The target is a SET domain-containing protein from Bacteroidota, possibly a single domain of a longer chain. SET domains are best known as lysine methyltransferases.

Target sequence: MTIKPQYLEIKTSQLPGAGLGLFTRVFIPSGSLVIEYKGVVTTWEAVRDQIHNDYIYYLSSRHVIDAGPTPKALARYANDAKGIKQVPGINNNCIFKKLNGRIYIKARVDILPGSELFVSYGKQYWDTARNNAEIEKRRKEEEVREAARRQVEEEEKDKH

The binder is a 69-residue helical minibinder, starting from this sequence: MESLYDIAQNYLKRIREVAEKGDPNAKEEALELLDEFLKKADKRGDDEDESFFQFAFRLMFQIISRIER

The two are predicted to dock like this:
């Protein structure tokens, strides 16, 4: 059971530079399905050349949801709160949920009336993966610096 | 067994390399790599894999869009 569209509204996002966002006028309990990600149902072949289309949701090669031509579909306005620069106090409160071949925005936590809906595109998972890659990069850089220090120390010992 | 994360990192690297090299067919080569990634990722299982897949897909598509400009 999803929230009726009349209880959702589009207005300026709290995220600087994000443009429009999706807001709720009502309380949404944790675990509730909020709204379906609607668009033109098509195939990957039909859209693969539309490389500037930011609104493609890929389920399978024969099941693509293209919200590019549907500006009235509300779910496309939900932003992800977790970019490179994050605003303190603004966090994702929703996640995408695949159910019966459809994509929904689902509440992760209780959401108060007036709140902006922010949908995680797996940011927590991506943050962990990004952090691991960054840790490995730093570890490699430290190994290079450590090897350089040892080289200098060994050269100094050889002079003595 | 190769995880979805490992598959995505492999294809991201290869798509970036094609984009940087700039051969005359770079866009179509990169799209063919994306097609392969999508086929390999077709059997993703849970909500975490789904969210990660959508991010990886969008990132690959964004990289390809820059080849034409």
């Amino acid at each position: 059971m999803t929230i009726k569209p009349q209880y959702l509204e589009i207005k300026t996002s709290q995220l600087p530079g994000a443009g429009l966002g999706l807001f709720t006028r009502v309380f949404i309990p944790s675990g509730s399905l909020v709204i379906e990600y609607k668009g033109v149902v098509t195939t990957w072949e039909a859209v693969r050349d539309q490389i500037h289309n930011d609104y493609i949701y890929y389920l399978s090669s024969r099941h693509v949801i293209d919200a590019g031509p549907t500006p009235k579909a509300l779910a496309r306005y939900a932003n992800d709160a977790k970019g490179i620069k994050q605003v303190p106090g603004i966090n994702n409160n929703c996640i995408f949920k695949k159910l019966n071949g459809r994509i929904y925005i689902k509440a992760r936590v209780d959401i108060l009336p007036g709140s902006e809906l922010f949908v995680s595109y797996g940011k927590q998972y991506w943050d962990t993966a990004r952090n691991n890659a960054e840790i490995e990069k730093r570890r490699k850089e430290e190994e290079v610096r450590e090897a350089a220090r040892r080289q200098v120390e060994e050269e100094e010992k050889d002079k003595h | 067994m190769e995880s979805l994360y490992d598959i995505a990192q492999n294809y991201l690297k290869r798509i970036r390399e094609v984009a940087e090299k700039g051969d005359p067919n770079a866009k179509e080569e990169a799209l063919e790599l994306l097609d392969e990634f999508l086929k390999k990722a077709d059997k993703r299982g849970d909500d975490e894999d789904e969210s990660f897949f959508q991010f990886a897909f969008r990132l690959m598509f964004q990289i390809i869009s820059r080849i034409e400009r």

The site runs from the target's Trp44 and Arg48, across a strand carrying Ile56, Tyr57 and Tyr58, to Tyr121 and a helix bearing Tyr125 and Trp126. The binder initially meets it with its second and third helices. Every structure here is a prediction, and every statement about binding is computed from those structures rather than measured. Each variant is compared with the reference, the best design up to that point.

With Asp35Glu, Gln54Ile and Ser65Trp together, computed binding goes down. In the reference, the binder's Asp35 hydrogen-bonds to target Trp44 and forms a salt bridge with Arg48, Gln54 hydrogen-bonds to the backbone of target Tyr58, and Ser65 touches target Ile51. The variant cannot be placed reliably. An isoleucine side chain cannot hydrogen-bond, which may matter, but the substitutions cannot be separated.

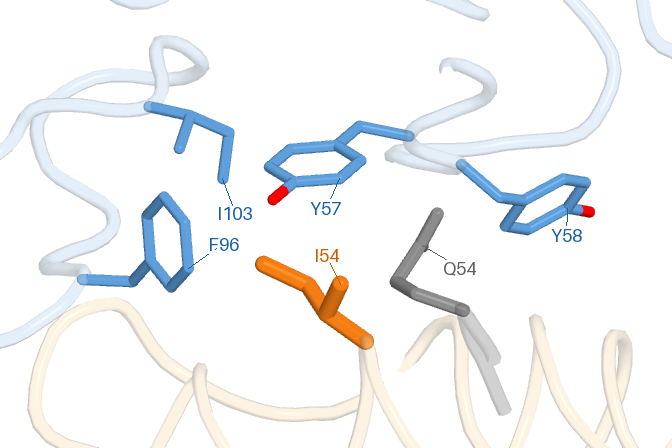
Gln54Ile near target Tyr57, Tyr58, Phe96 and Ile103, with the old side chain gray, the new one orange and target residues blue. Throughout, dashed lines are the polar contacts of just the one model drawn; only those that persist from model to model count as bonds in the text.

Leu31Phe with Phe57Ala is predicted to impair binding severely. The binder's Leu31 lies against target Arg48, while its Phe57 covers target Trp44, Ile56 and Tyr58. No trustworthy complex emerges for the variant. Removing the ring probably hollows out a hydrophobic contact, though added bulk at position 31 could also contribute.

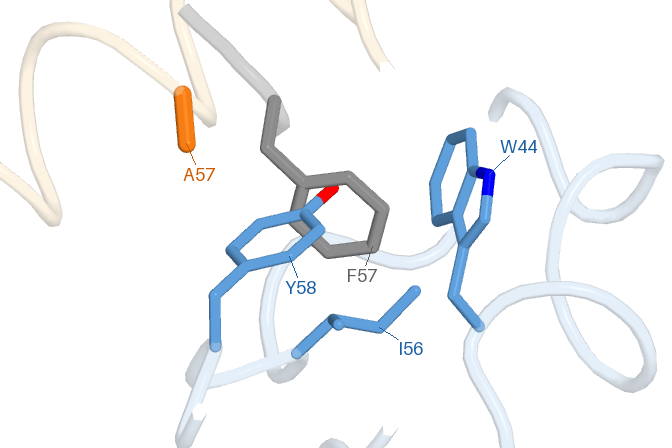
Phe57Ala with target Trp44, Ile56 and Tyr58.

Glu50Ala is predicted to stabilize the complex. The glutamate only grazes target Tyr57, Tyr58, Leu59 and Ile103, and the alanine has no persistent contact. Elsewhere, the binder's Ala8 and Leu12 now reach target Trp126 and its Ser51 meets Tyr125, while its Arg44 loses hydrogen bonds to the target backbone. Removing an unpaired charge beside hydrophobic residues plausibly lets the binder settle differently. This variant becomes the reference.

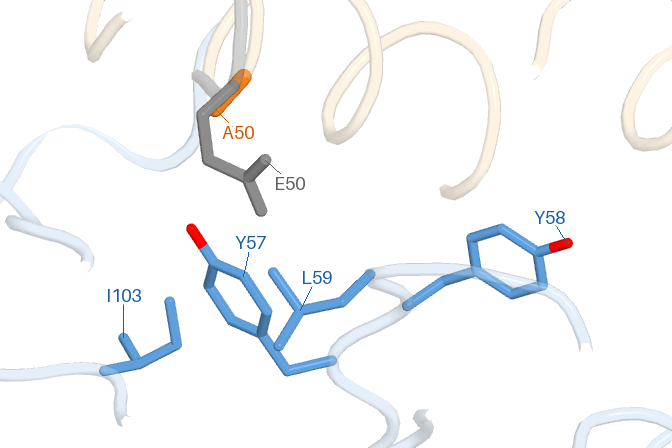
Glu50Ala beside target Tyr57, Tyr58, Leu59 and Ile103.

Leu34Tyr makes computed binding fall sharply. The leucine rests on target Trp44, whereas the tyrosine variant finds no dependable binding mode. A long ring ending in a polar hydroxyl may fit poorly in this nonpolar spot.

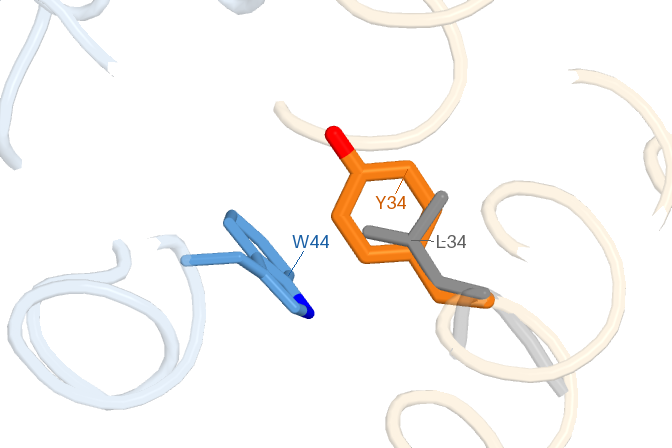
Leu34Tyr at target Trp44, with the variant laid onto the earlier pose.

After Arg58Lys, predicted binding is essentially unchanged. Both side chains lie against target Tyr121, suggesting that either long, basic residue serves. The binder's Asp42 gains a hydrogen bond to the backbone of target Ser61 without evident benefit, and the reference stands.

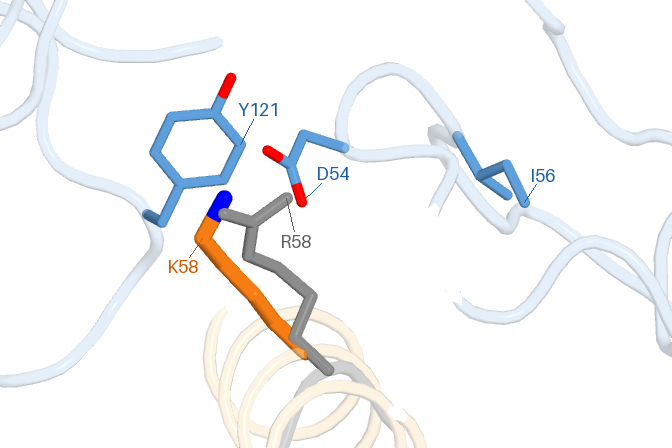
Arg58Lys with target Asp54, Ile56 and Tyr121.

The variant carrying Glu28Leu and Glu48Asp is predicted to bind much worse. The binder's Glu28 forms a salt bridge with target Arg48, although it also sits near the like-charged Asp49. The binder's Glu48, in a loop, has no lasting target contact. The variant's placement is uncertain, but losing the charge pair is a reasonable suspect.

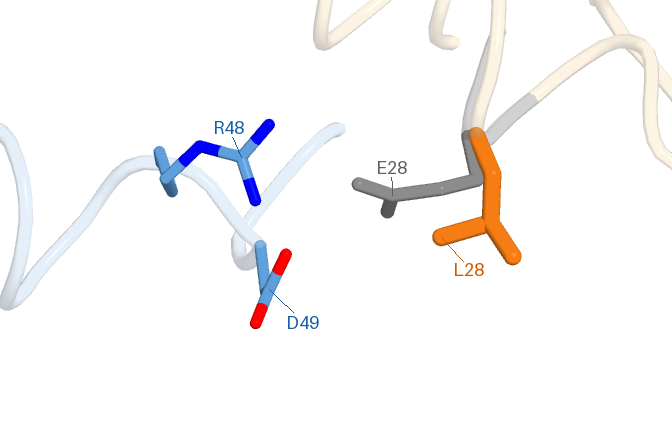
Glu28Leu near target Arg48 and Asp49, with the variant superposed on the earlier pose.

Combining Glu48Asp with Phe55Ile reduces predicted binding. Position 48 stays clear of the target. The binder's Phe55 contacts target Gly122, Lys123 and Trp126, whereas isoleucine lies against Tyr121, Gly122 and Tyr125, and the binder's Tyr5 loses Trp126. The branched side chain may disturb this corner, though an effect of the loop substitution remains possible.

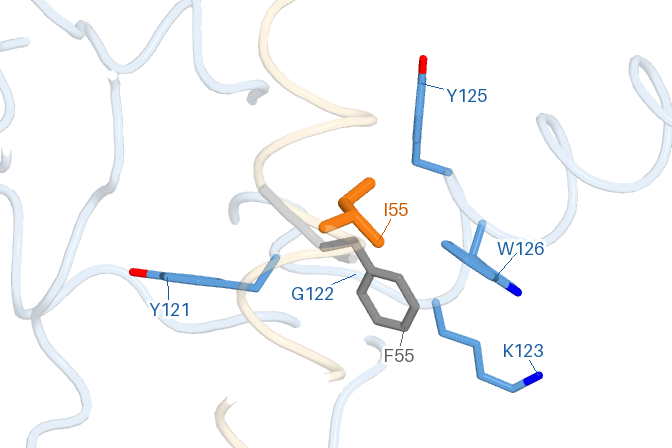
Phe55Ile among target Tyr121, Gly122, Lys123, Tyr125 and Trp126.

Tyr5Glu, Leu31Met and Phe52Val together are predicted to destabilize the complex greatly. The binder's Tyr5 covers target Trp126, Ala129, Arg130 and Ala133, and its Phe52 covers Tyr125, Trp126 and Ala129. Their replacements hardly reach the target, and the binder's Leu12 also leaves Trp126. Met31 keeps target Arg48 and trades Ile51 for Trp44, while the Glu28 salt bridge disappears. Stripping aromatic cover from the target helix is the likeliest cause.

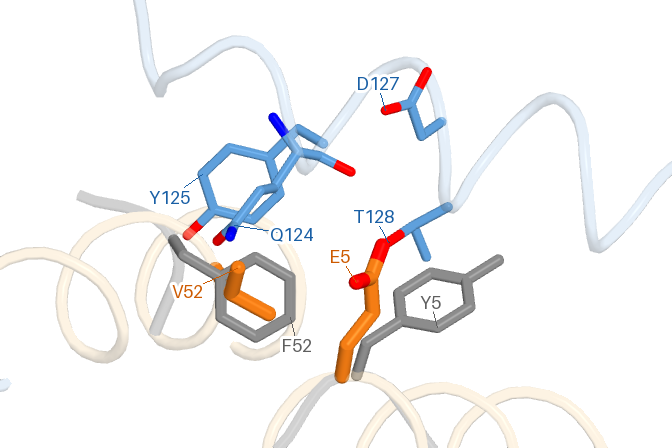
Tyr5Glu and Phe52Val near target Gln124, Tyr125, Asp127 and Thr128, with the old binder laid onto the new pose.

With Arg44Leu, Ala56Val and Arg58His, predicted binding is greatly reduced. Binder position 44 has no stable contact before or after. Val56 loses the alanine's contact with target Trp126, and His58 leaves target Tyr121 for Asp54 and Ile56. The whole binder shifts, pulling its Tyr5 off target Trp126, Ala129 and Arg130. New hydrogen bonds from the first helix to target Thr128 and Asn132 apparently do not compensate.

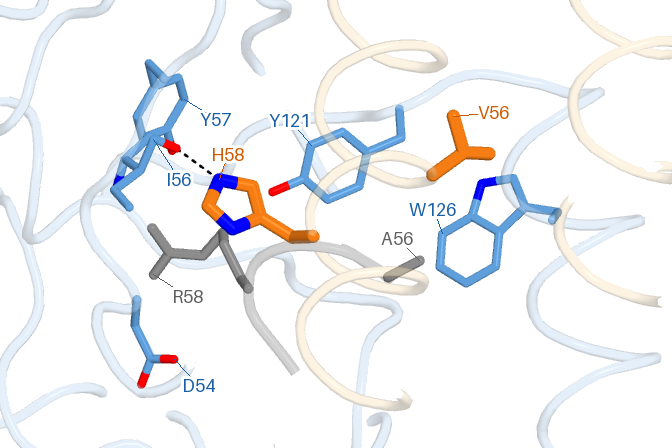
Arg58His and Ala56Val with target Asp54, Ile56, Tyr57, Tyr121 and Trp126.

Glu28Val with Glu32His is predicted to impair binding. Valine gives up the salt bridge to target Arg48, while position 32 only brushes that arginine as either residue. Both substitutions remove negative charge near it, so weaker electrostatic attraction is a plausible explanation.

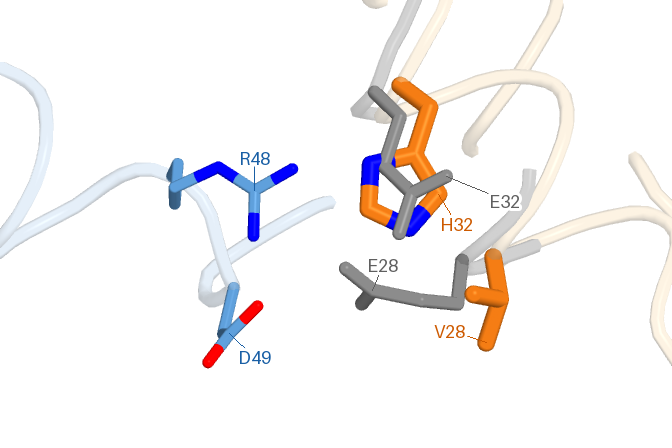
Glu28Val and Glu32His near target Arg48 and Asp49.

Leu34Phe with Phe61His leaves computed binding about level, and the reference is kept. Phe34 lies on target Trp44 as leucine did. The binder's Phe61 touches target Trp44, Gln50, Ile51 and Ile56, but histidine keeps only Ile51, and the binder's Leu31 loses target Arg48. The substitutions might offset each other. Tolerance of phenylalanine here hints that the hydroxyl was the trouble with Tyr34.

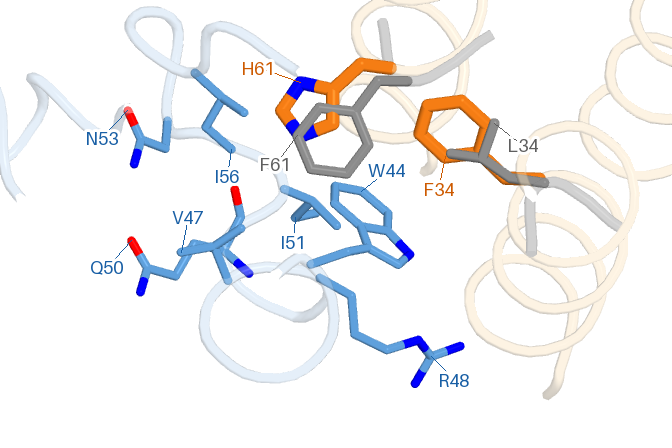
Phe61His and Leu34Phe with target Trp44, Arg48, Gln50, Ile51 and Ile56.

Computed binding drops steeply with Phe52His and Ser65Glu. His52 retains target Tyr125 but loses Trp126 and Ala129, and the binder's Ser51 leaves Tyr125. Glu65 keeps target Ile51 and hydrogen-bonds to target His52, but brings its charge close to target Asp54. Poorer hydrophobic cover and charge repulsion could both contribute.

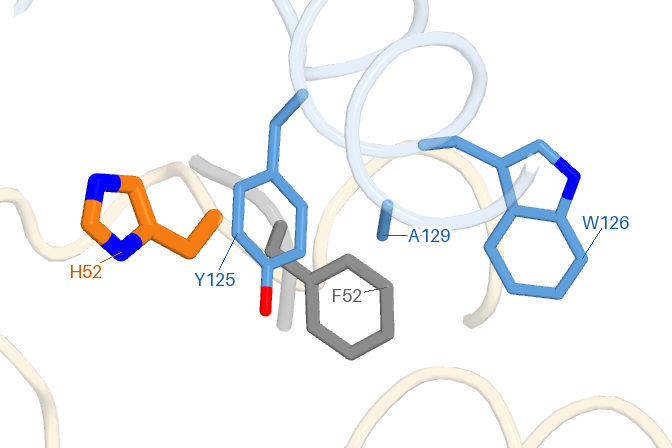
Phe52His against target Tyr125, Trp126 and Ala129.

Glu28Gln paired with Leu38Tyr is predicted to bind far worse. Glutamine cannot form the salt bridge to target Arg48, and tyrosine may crowd the space where the binder's Leu38 fits against target Trp44 and Tyr58. Without a reliable model of the complex, both explanations are tentative.

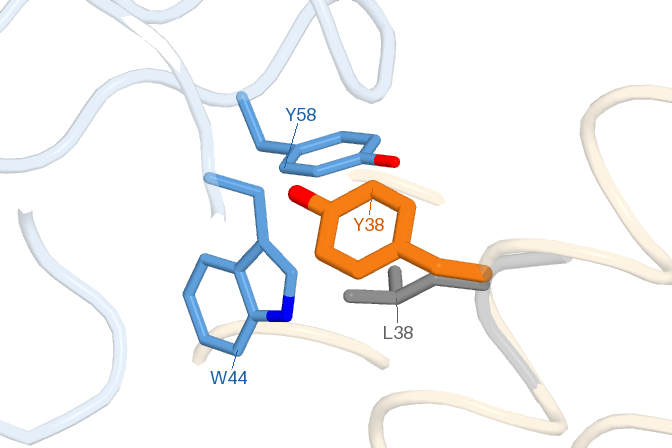
Leu38Tyr by target Trp44 and Tyr58, with the variant placed on the earlier pose.

Phe55Gly makes little difference to predicted binding. The ring's contacts with target Gly122, Lys123 and Trp126 give way to a backbone-to-backbone hydrogen bond with Tyr121. The binder's Arg58 gains a bond to the backbone of target Asp54, while its Phe53 loses target Tyr58. The ring at position 55 thus seems dispensable, perhaps because polar contacts can replace it. The reference stays.

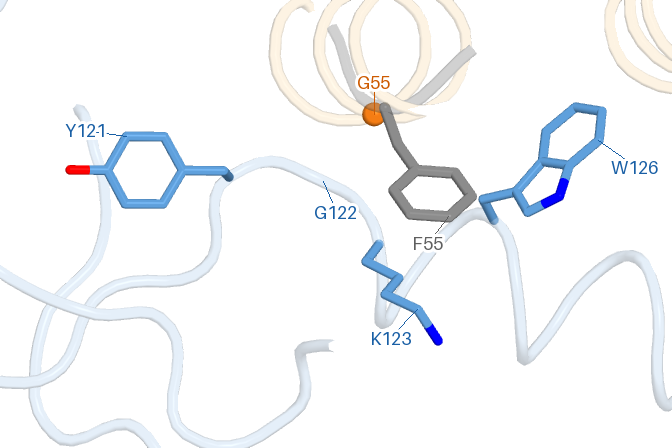
Phe55Gly with target Tyr121, Gly122, Lys123 and Trp126.

When Leu34Met accompanies Arg58Lys, computed binding goes down. Methionine still touches target Trp44, and lysine keeps target Tyr121 while adding hydrogen bonds to the backbone of Asp54 and Ile56. Since Arg58Lys alone is neutral, suspicion falls on the methionine or the combination, but the contacts do not explain the loss.

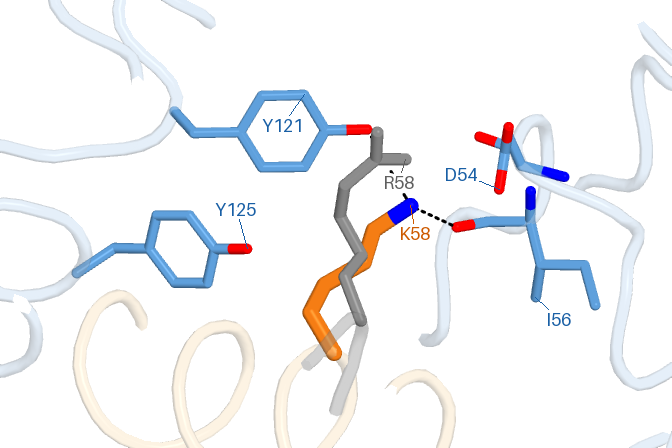
Arg58Lys near target Asp54, Ile56, Tyr121 and Tyr125.

Phe53Leu with Ile63Thr is predicted to improve binding. Leucine maintains the contact with target Tyr58, and position 63 has no consistent target contact as either residue. The binder's Asp42 now touches target Ser60 and hydrogen-bonds to Ser61, but similar contacts appear in variants that fare worse, so the cause is unclear. Both substitutions pass into the new reference.

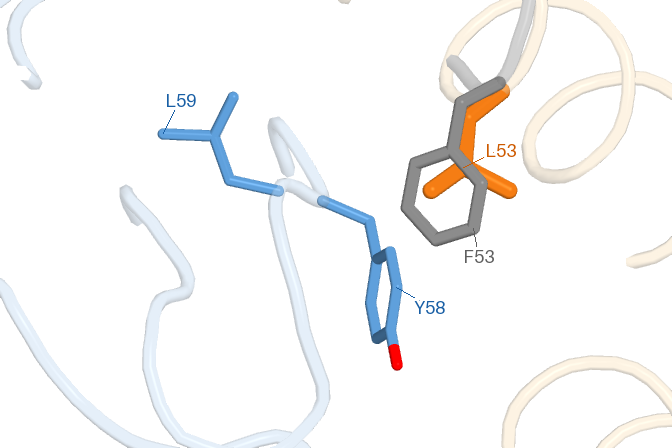
Phe53Leu beside target Tyr58 and Leu59.

With Arg16Lys, Ser51Glu and Phe55Ser, computed binding goes up. Position 16 stays out of contact. Glu51 keeps target Tyr125, reaches Phe96 and hydrogen-bonds to the backbone of Lys98. Ser55 replaces the ring's nonpolar contacts with hydrogen bonds to target Trp126 and the backbone of Tyr121 and Gly122, and it also touches Tyr125. The binder's Leu59 now meets Trp126. This polar network probably accounts for the gain, though no substitution is tested alone. All three are kept.

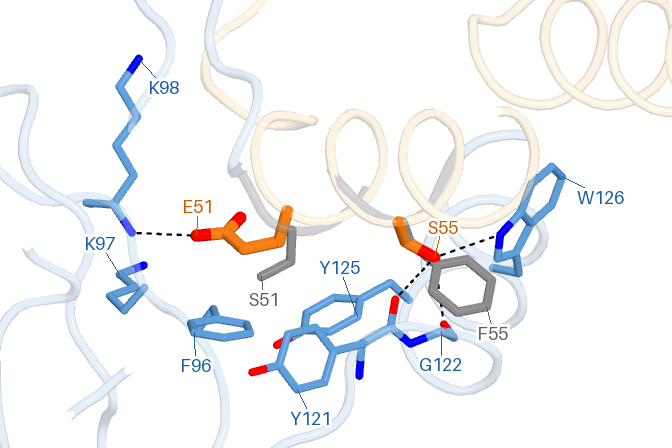
Phe55Ser and Ser51Glu with target Phe96, Lys98, Tyr121, Gly122, Tyr125 and Trp126.

That variant is the best overall, carrying Arg16Lys, Glu50Ala, Ser51Glu, Phe53Leu, Phe55Ser and Ile63Thr. It is predicted to bind far better than the starting design, with a confidently modelled interface.

Final sequence: MESLYDIAQNYLKRIKEVAEKGDPNAKEEALELLDEFLKKADKRGDDEDAEFLQSAFRLMFQTISRIER

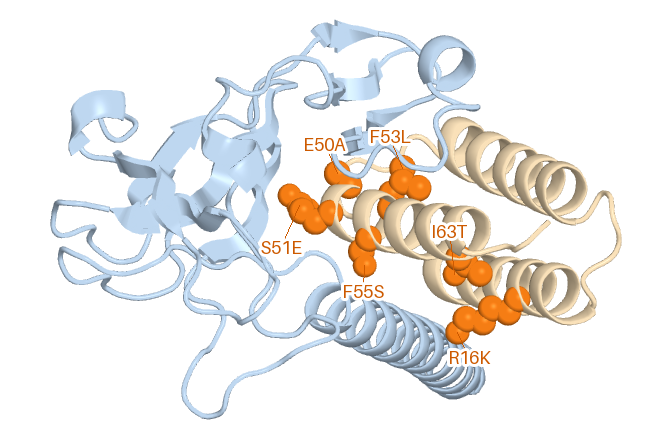
The final complex, with the target pale blue, the binder pale orange and side chains that differ from the start as orange spheres.

For this target, the predictions favor a binder that covers two hydrophobic patches. Around target Trp44, Ile56 and Tyr58, that means leucine at binder positions 34, 38 and 53, and phenylalanine at 57. Over target Tyr125 and Trp126, it means Tyr5 and Phe52, supported by small residues at 8 and 56 and leucines at 12 and 59.

Polar contacts complete the modelled interface. The binder's Glu28 and Asp35 pair with target Arg48, while Glu51, Gln54 and Ser55 hydrogen-bond to the target backbone. Position 50 does better as alanine than glutamate, and position 58 accepts arginine or lysine.

The predictions disfavor tyrosine at binder position 34. On weaker evidence from combined substitutions, they also argue against tyrosine at 38, removing the acid at 28, shrinking or polarizing the aromatics at 5, 52 and 57, branched side chains at 55 and 56, and an acid at 65 near target Asp54.